# Nanobody substitutions against a DUF192 domain-containing protein

The site on this DUF192 domain-containing protein from Rhodospirillaceae posed a mixed chemical problem: a binder had to cover greasy helical side chains while accommodating the charges and backbone polar groups of neighboring strands and a loop. No assay was run, and every structure and outcome below was computed.

Target sequence: MDRFWKNRIRSLGGSLTLALALALVPGTPAALAQSDPVAARAALTVKFPRSHLTIETRDGRRLPFEIEEANTPQRRMVGLMFRKTLAADAGMLFLWGEPGERTMWMKNTFIPLDMLFLDDRGWIVHVAHNAEPKSEAIIASPVPASAVLEIAGGTSQLFSIEEGDRVLHPLLSDQR

Starting nanobody (VHH) sequence: EVQLVESGGGLVQAGGSLRLSCVASGITISNRPMAWYRQPPGNERDWVATIYGKLTSYADSVKGRFTVSRDNAKNTLYLQMNSLEPEDTATYYCWDYNSKIWGQGTLVTVSS

Structure prediction before any mutation:
């Protein structure tokens, strides 16, 4: 309803064409891009490396996933924003390379997600189930984490993936 | 009502091969997460293989010898078992992750 005039002020600085293109259709991806044009531009241009990981459960199952890596500040900020779907065997691995307080949110994220907070060896230390789409509430691990794996909402319950399970990925090994 | 019916078990000599089938009814198995488990005599039920999406995975003890697959037209999950060993002797079960339903099992006995 409101035409988002925080964006108008920001886009006047030499991006008039962007502001006009982004202002055309409320309630669609274009309208959402208008309301957050910096995030929308980043989502169109940021590329994510791809790799594989395996979740090893305490009952001995090995669950492979095809993932995108968010290993820079810009990649982590964009994440899964604006995605319309996420396959049940897909995800995104957010990497900081060191333990710390990690906070996540669902801003500009249209699909429900499970968030698996990982230590530097890939152990799951916290699971946030079915994070609410578009919520700007802060989701944090109660303990330090070095990475977060985001997968389709409901997947952790479907496969009984829990705290104490382990994500196997080359960047989460202490093999050095 | 979801039902899973395993078949194809039997007696086989070590080094032999066997193909298990799990016919599903009440669900469509295409793209559905499913698994094979086995229960050796006197032991707990052990995970063997999982299939979901385009991916498969296997327990270390069977990797390279067993292959899980499915035929969507027949609504059937398969376990191809090659190079069988006496340690593979077990009742084999089909599992559906969504409904949490087990099949009734099919016995495989591998003689030395």
């Amino acid at each position: 309803m409101d035409r988002f005039w925080k964006n108008r002020i920001r886009s006047l600085g030499g991006s008039l064409t962007l502001a006009l293109a982004l202002a055309l259709v409320p309630g669609t991806p274009a309208a959402l891009a208008q309301s957050d044009p910096v995030a929308a531009r980043a989502a169109l241009t940021v590329k994510f490396p791809r790799s594989h990981l395996t979740i090893e459960t305490r009952d001995g199952r090995r669950l492979p996933f095809e993932i995108e890596e968010a290993n820079t500040p810009q990649r982590r900020m964009v994440g899964l924003m604006f995605r319309k779907t996420l396959a049940a065997d897909a995800g995104m691995l957010f990497l900081w390379g060191e333990p710390g307080e990690r906070t996540m949110w669902m801003k500009n994220t249209f699909i429900p997600l499970d968030m698996l907070f990982l230590d530097d060896r890939g152990w799951i230390v916290h699971v946030a189930h079915n994070a609410e789409p578009k919520s700007e509430a802060i989701i944090a691990s109660p303990v330090p984490a070095s990475a977060v794996l985001e997968i389709a909402g409901g997947t952790s319950q479907l496969f009984s993936i829990e705290e104490g399970d382990r994500v196997l990925h080359p960047l989460l090994s202490d093999q050095r | 009502e979801v039902q899973l019916v395993e078949s194809g078990g039997g007696l086989v000599q070590a080094g032999g091969s066997l193909r298990l089938s799990c016919v599903a009814s009440g669900i469509t198995i295409s793209n559905r997460p499913m698994a094979w488990y086995r229960q050796p005599p006197g032991n707990e039920r052990d995970w063997v293989a999982t299939i979901y999406g385009k991916l498969t995975s296997y327990a270390d003890s069977v990797k390279g010898r067993f292959t899980v697959s499915r035929d969507n037209a027949k609504n059937t999950l398969y376990l191809q078992m090659n190079s069988l060993e006496p340690e593979d002797t077990a009742t084999y079960y089909c599992w559906d992750y969504n409904s949490k339903i087990w099949g009734q099992g099919t016995l495989v006995t591998v003689s030395s």

Residues were numbered sequentially along each chain, without an antibody scheme. In the starting design, the first current lead, CDR1 and CDR3 faced the target's helical L158 and F159. CDR2 lay along target strand residues R62 to E66 and reached loop residue D89, while the framework met target R61 and R62.

## 1. Y to F at position 58

Here Y to F at position 58 kept predicted binding steady. Both rings only grazed target R62 from CDR2, so the hydroxyl apparently contributed little. The current lead kept its tyrosine.

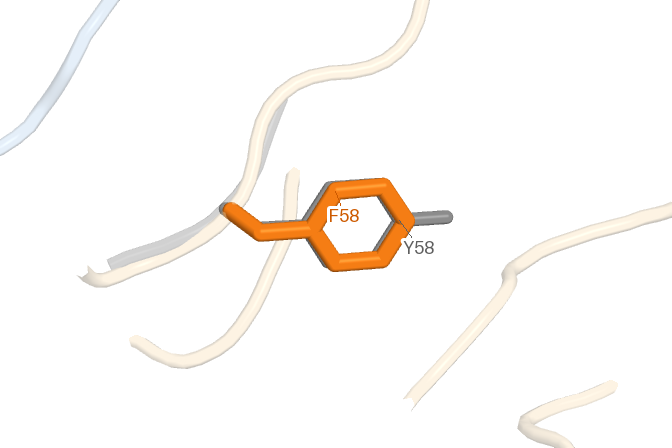
Y to F at position 58, with the old side chain gray and the new one orange; target residues, blue in close-ups, are too distant to appear. Only one of the repeated predictions is pictured each time, with dashes for its possible hydrogen bonds; a bond that most other predictions lack is treated as absent in the text.

## 2. P to M at position 33 and Y to L at position 97

The mutant with P to M at position 33 and Y to L at position 97 was predicted to bind far less strongly than the current lead. Binder P33 in CDR1 and Y97 in CDR3 had both rested against target L158 and F159. The mutant had no reliable pose, and the loss could not be assigned to either substitution.

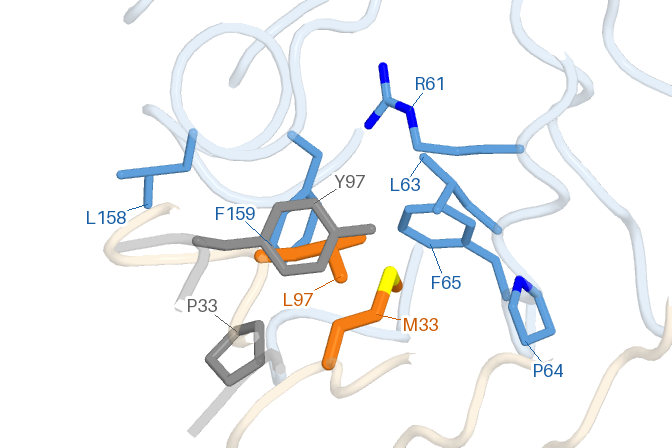
P to M at position 33 and Y to L at position 97, near target L63, L158 and F159.

## 3. Y to L at position 52 and T to A at position 56

With Y to L at position 52 and T to A at position 56, the binder's modelled hold tightened. Binder L52 lost tyrosine's hydrogen bond to the target P64 backbone but added F65 to its packing on target L63, P64, D89 and F159. Position 56 still only brushed P64, while binder L55 gained contact with target H52 and a backbone hydrogen bond to D89. Leucine may have suited this largely nonpolar patch better, although neither substitution was isolated here. Both entered the current lead.

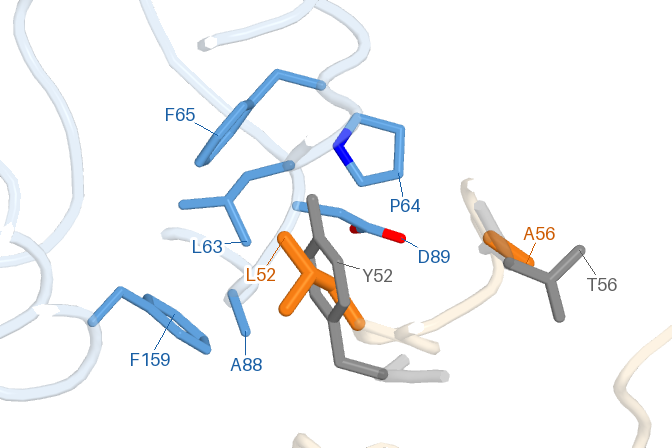
Y to L at position 52 and T to A at position 56, near target P64, F65 and F159.

## 4. P to G at position 33

P to G at position 33, placed in the current lead, seemed favorable to predicted binding and was retained. Proline had packed against target F159, which glycine scarcely reached. Binder L52 exchanged target P64 for A88, and binder Y97 gained a hydrogen bond to target R61, although L55 lost its backbone bond to D89. Removing the ring may have let the surrounding loops settle more closely.

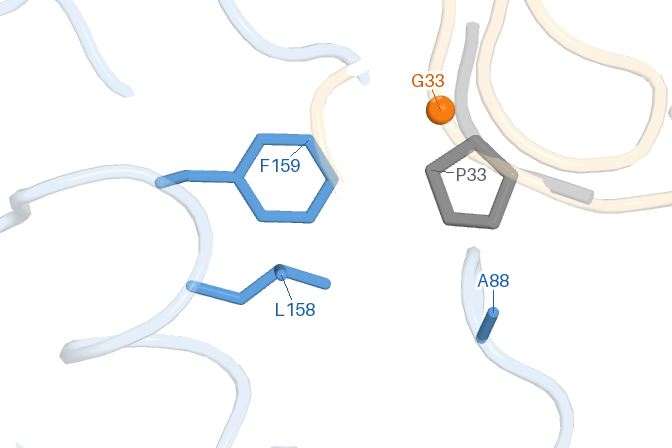
P to G at position 33, near target A88, L158 and F159.

## 5. L to V at position 52 and Y to M at position 97

Here L to V at position 52 with Y to M at position 97 sharply lowered predicted binding. The shorter valine touched target P64 but lost F65 and A88. Methionine lay against target L63 and F159 without tyrosine's hydrogen bond to R61. Binder S57 also lost its bond to the target R62 backbone, and a new one from binder K100 to target S160 evidently did not compensate. The mutant was discarded.

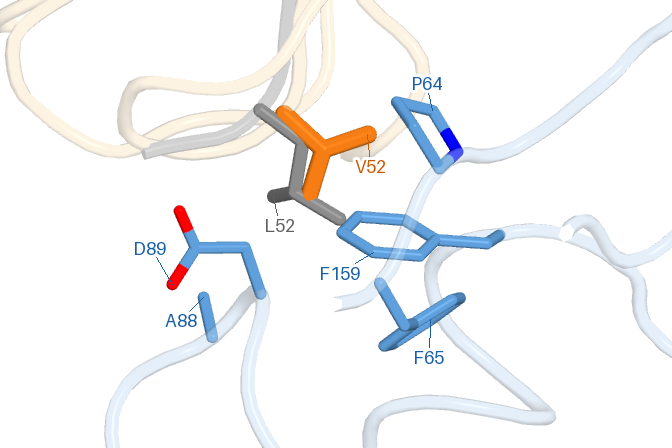
L to V at position 52, near target P64, F65, A88 and F159.

## 6. L to F at position 52 and N to G at position 98

The mutant carrying L to F at position 52 and N to G at position 98 was expected to bind much less strongly than the current lead. Phenylalanine kept leucine's partners, but glycine in CDR3 gave up most of asparagine's contact with target L158. Binder Y97 lost its bond to target R61, and binder L55 left target H52. Either added bulk or a looser CDR3 could have been responsible.

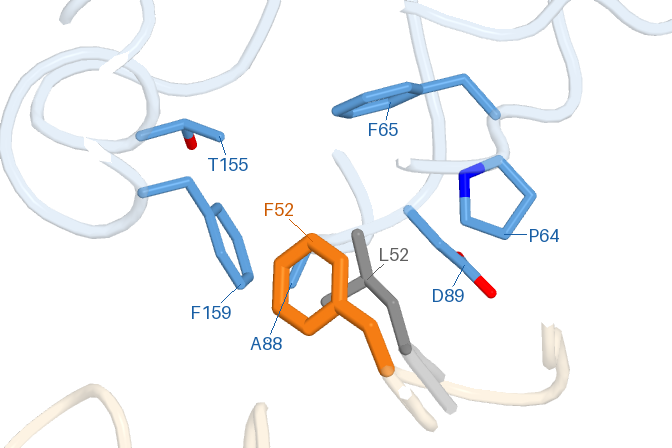
L to F at position 52, near target F65, A88, D89 and F159.

## 7. T to F at position 50 and Y to L at position 97

With T to F at position 50 and Y to L at position 97, the computed hold loosened greatly, and no dependable pose emerged. Binder T50 had lightly touched target R62, L63 and P64. A ring there might have crowded the strand, while leucine could not reproduce Y97's bond to target R61.

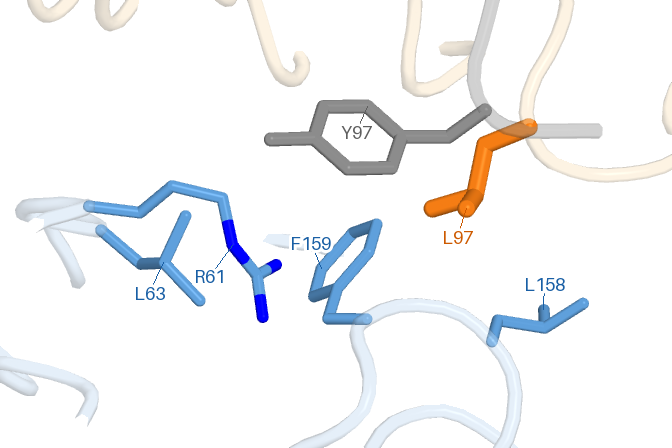
Y to L at position 97, near target R61, L158 and F159.

## 8. K to H at position 54 and Y to I at position 97

K to H at position 54 with Y to I at position 97 seemed highly unfavorable to predicted binding, leaving the pose uncertain. Binder K54 had bonded to target D89 through its backbone, which histidine could in principle also do. Losing Y97's ring and hydroxyl was therefore a plausible, though unisolated, cause.

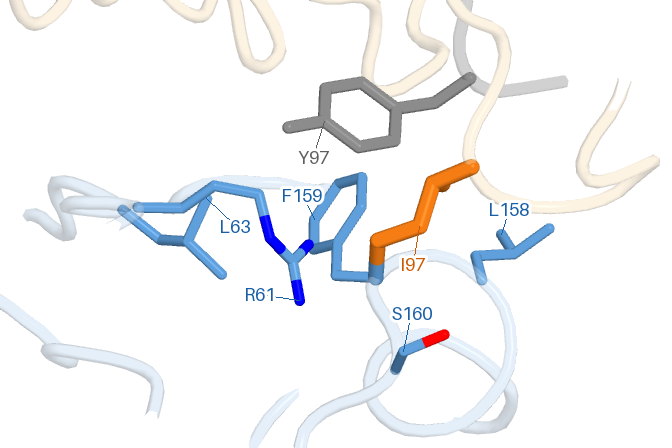
Y to I at position 97, near target R61, L158 and F159.

## 9. N to D at position 31 and Y to S at position 97

Here N to D at position 31 with Y to S at position 97 lowered predicted binding severely, and the mutant could not be placed reliably. Binder N31 in CDR1 had only skimmed target A88. Serine retained a hydroxyl but probably lacked the reach to cover target F159 or bond to R61.

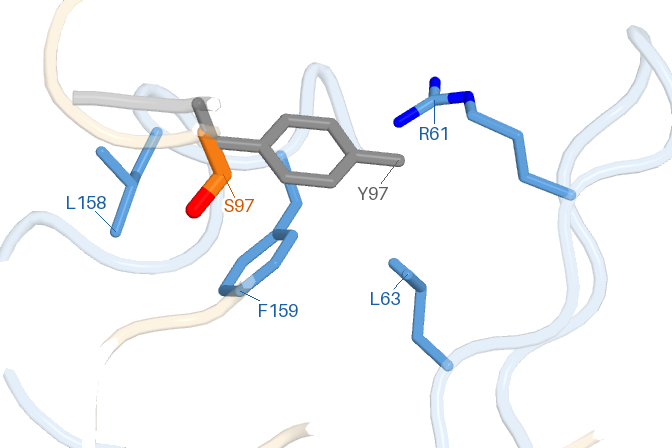
Y to S at position 97, near target R61, L63 and F159.

## 10. G to L at position 33

The mutant with G to L at position 33 was predicted to bind far less strongly than the current lead and had no trustworthy pose. Glycine had sat just within reach of target F159. Given its earlier advantage over proline, the position probably offered little room, even for a hydrophobic side chain.

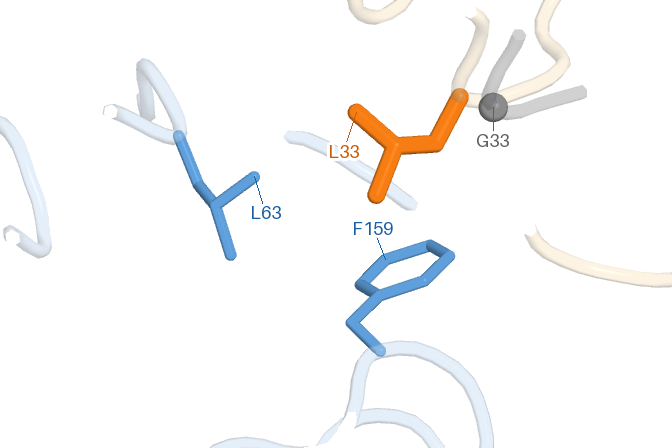
G to L at position 33, near target L63 and F159.

## 11. Y to R at position 97

With Y to R at position 97, the modelled hold loosened drastically and no pose was convincing. This substitution was made alone, so it implicated position 97 directly. Arginine would have replaced aromatic packing on target F159 and brought positive charge near target R61, tyrosine's hydrogen-bond partner.

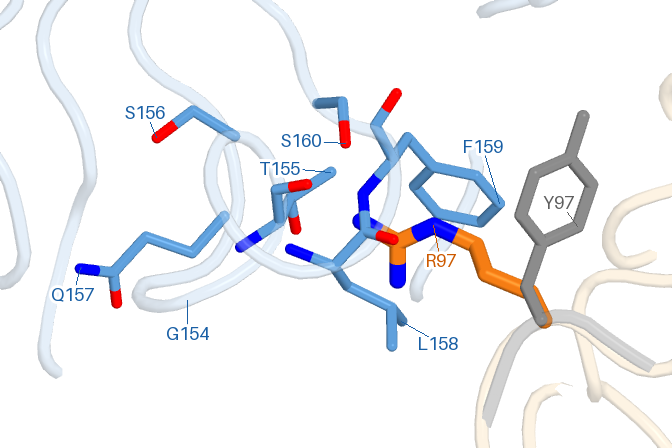
Y to R at position 97, laid onto the earlier design's pose, near target L158, F159 and S160.

## 12. N to D at position 31 and S to A at position 57

N to D at position 31 with S to A at position 57 seemed favorable to predicted binding, and both joined the current lead. Binder D31, like asparagine, only skimmed target A88. Alanine kept serine's packing on target R62 and P64 but lost its hydrogen bond to the R62 backbone, which binder T50 now supplied. That exchange may have seated CDR2 better, though the substitutions were not separated.

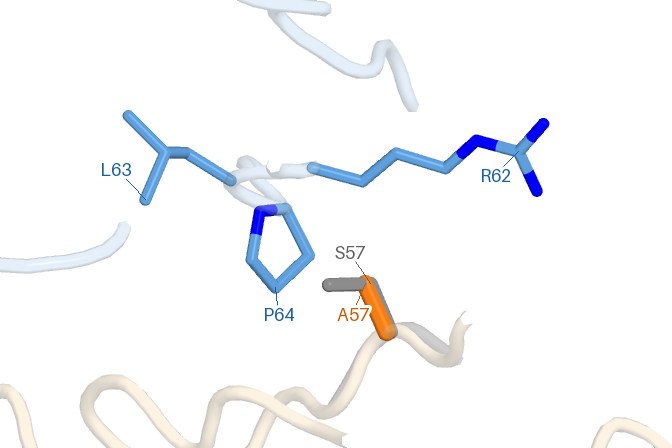
S to A at position 57, near target R62, L63 and P64.

## 13. L to Y at position 52

Here L to Y at position 52 lowered predicted binding and was not kept. Tyrosine reached target T155 and hydrogen-bonded to the A88 backbone, but lost target P64, which leucine had regained in the current lead. This isolated reversion suggested that leucine's fit mattered more than an added polar bond.

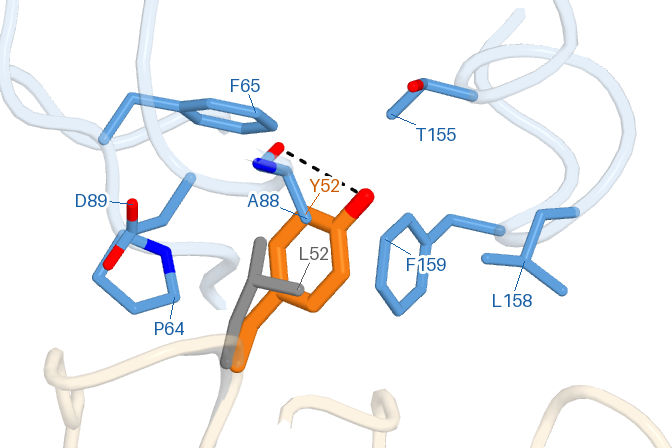
L to Y at position 52, near target P64, A88, T155 and F159.

## 14. L to F at position 52 and N to I at position 98

The mutant with L to F at position 52 and N to I at position 98 was expected to bind much less strongly than the current lead. Isoleucine preserved contact with target L158, but phenylalanine lost target P64. The bonds from binder T50 to target R62 and binder Y97 to target R61 disappeared. The latter had vanished in mutant 6 too, hinting that phenylalanine displaced the binder, although position 98 changed both times.

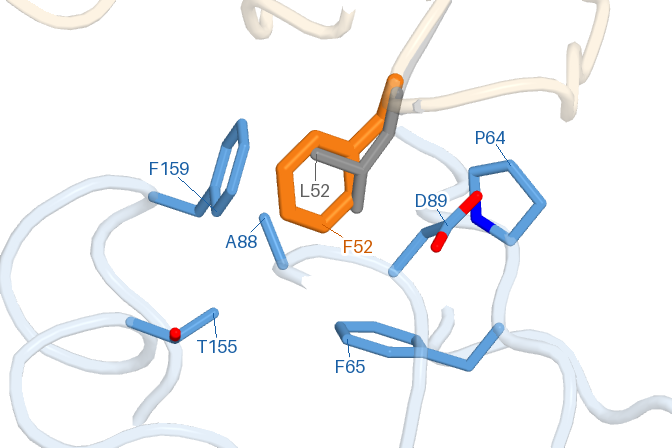
L to F at position 52, near target P64, F65, A88 and F159.

## 15. A to I at position 56 and Y to R at position 97

With A to I at position 56 and Y to R at position 97, the computed hold loosened greatly, leaving no credible pose. Binder A56 had only brushed target P64, whereas Y97 had covered target L158 and F159 and bonded to R61. Arginine alone had caused a similar predicted loss, so isoleucine's effect remained unknown.

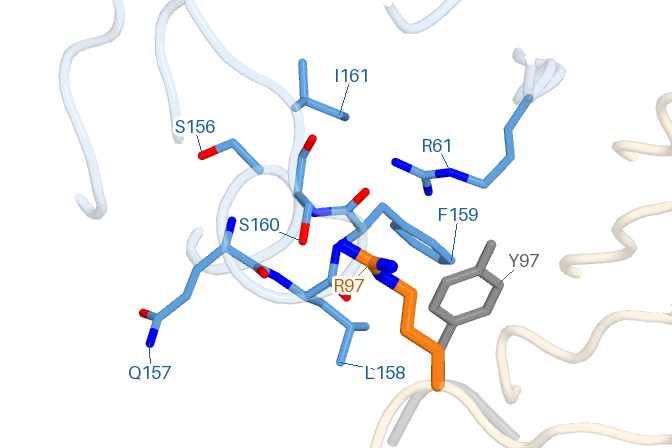
Y to R at position 97, laid onto the earlier design's pose, near target R61, L158 and F159.

## 16. L to N at position 55

L to N at position 55 seemed inconsequential for predicted binding. Leucine had packed on target H52, P64, F65, E66 and D89. Asparagine kept the P64 contact and hydrogen-bonded to H52 and D89, apparently offsetting the lost packing. The current lead retained leucine.

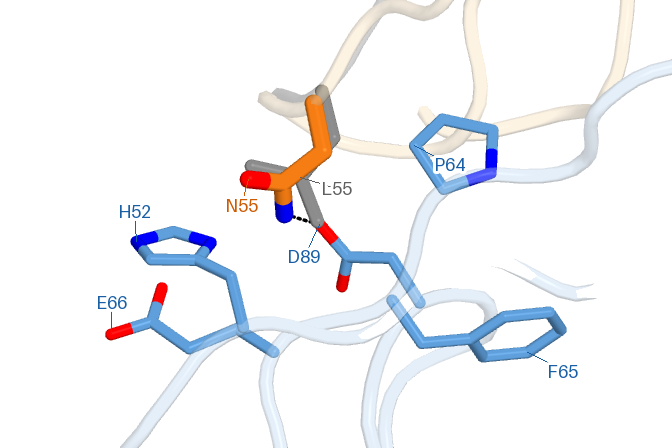
L to N at position 55, near target H52, P64, E66 and D89.

## The final design and what the site favored

Mutant 12 was the best overall, with a confidently modelled interface and far stronger predicted binding than the start. It carried D31, G33, L52, A56 and A57.

Final sequence: EVQLVESGGGLVQAGGSLRLSCVASGITISDRGMAWYRQPPGNERDWVATILGKLAAYADSVKGRFTVSRDNAKNTLYLQMNSLEPEDTATYYCWDYNSKIWGQGTLVTVSS

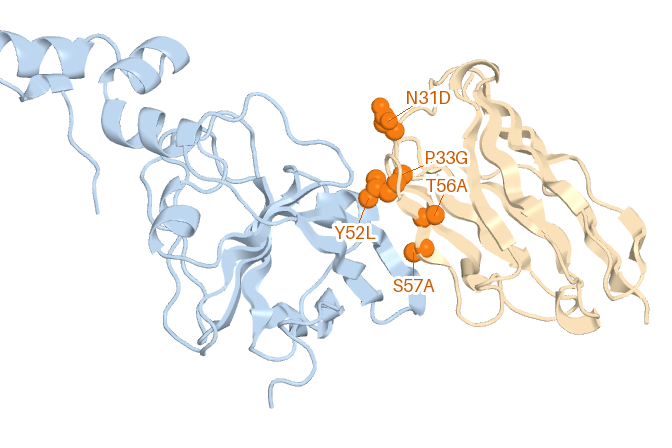
The final complex, with the target pale blue, the binder pale orange and side chains that differ from the start as orange spheres.

The predictions favored tyrosine at binder position 97, covering target L158 and F159 and bonding to R61, with N98 against L158. They favored leucine at position 52, spanning target P64, F65, A88, D89 and F159, and glycine at position 33.

Along the target strand, the favored arrangement paired a small A57 with hydrogen bonds to target R62 from binder T50 and the Y58 backbone. Framework W47 packed on target R61 and R62, and binder D60 formed a salt bridge with R62, despite the like charge of binder K63 nearby. The binder's K54 backbone held target D89. Position 55 accepted leucine or asparagine, and position 58 tyrosine or phenylalanine.

The predictions argued against bulk at position 33, aromatic rings or valine at position 52, and replacing Y97, although much of that evidence came from paired substitutions.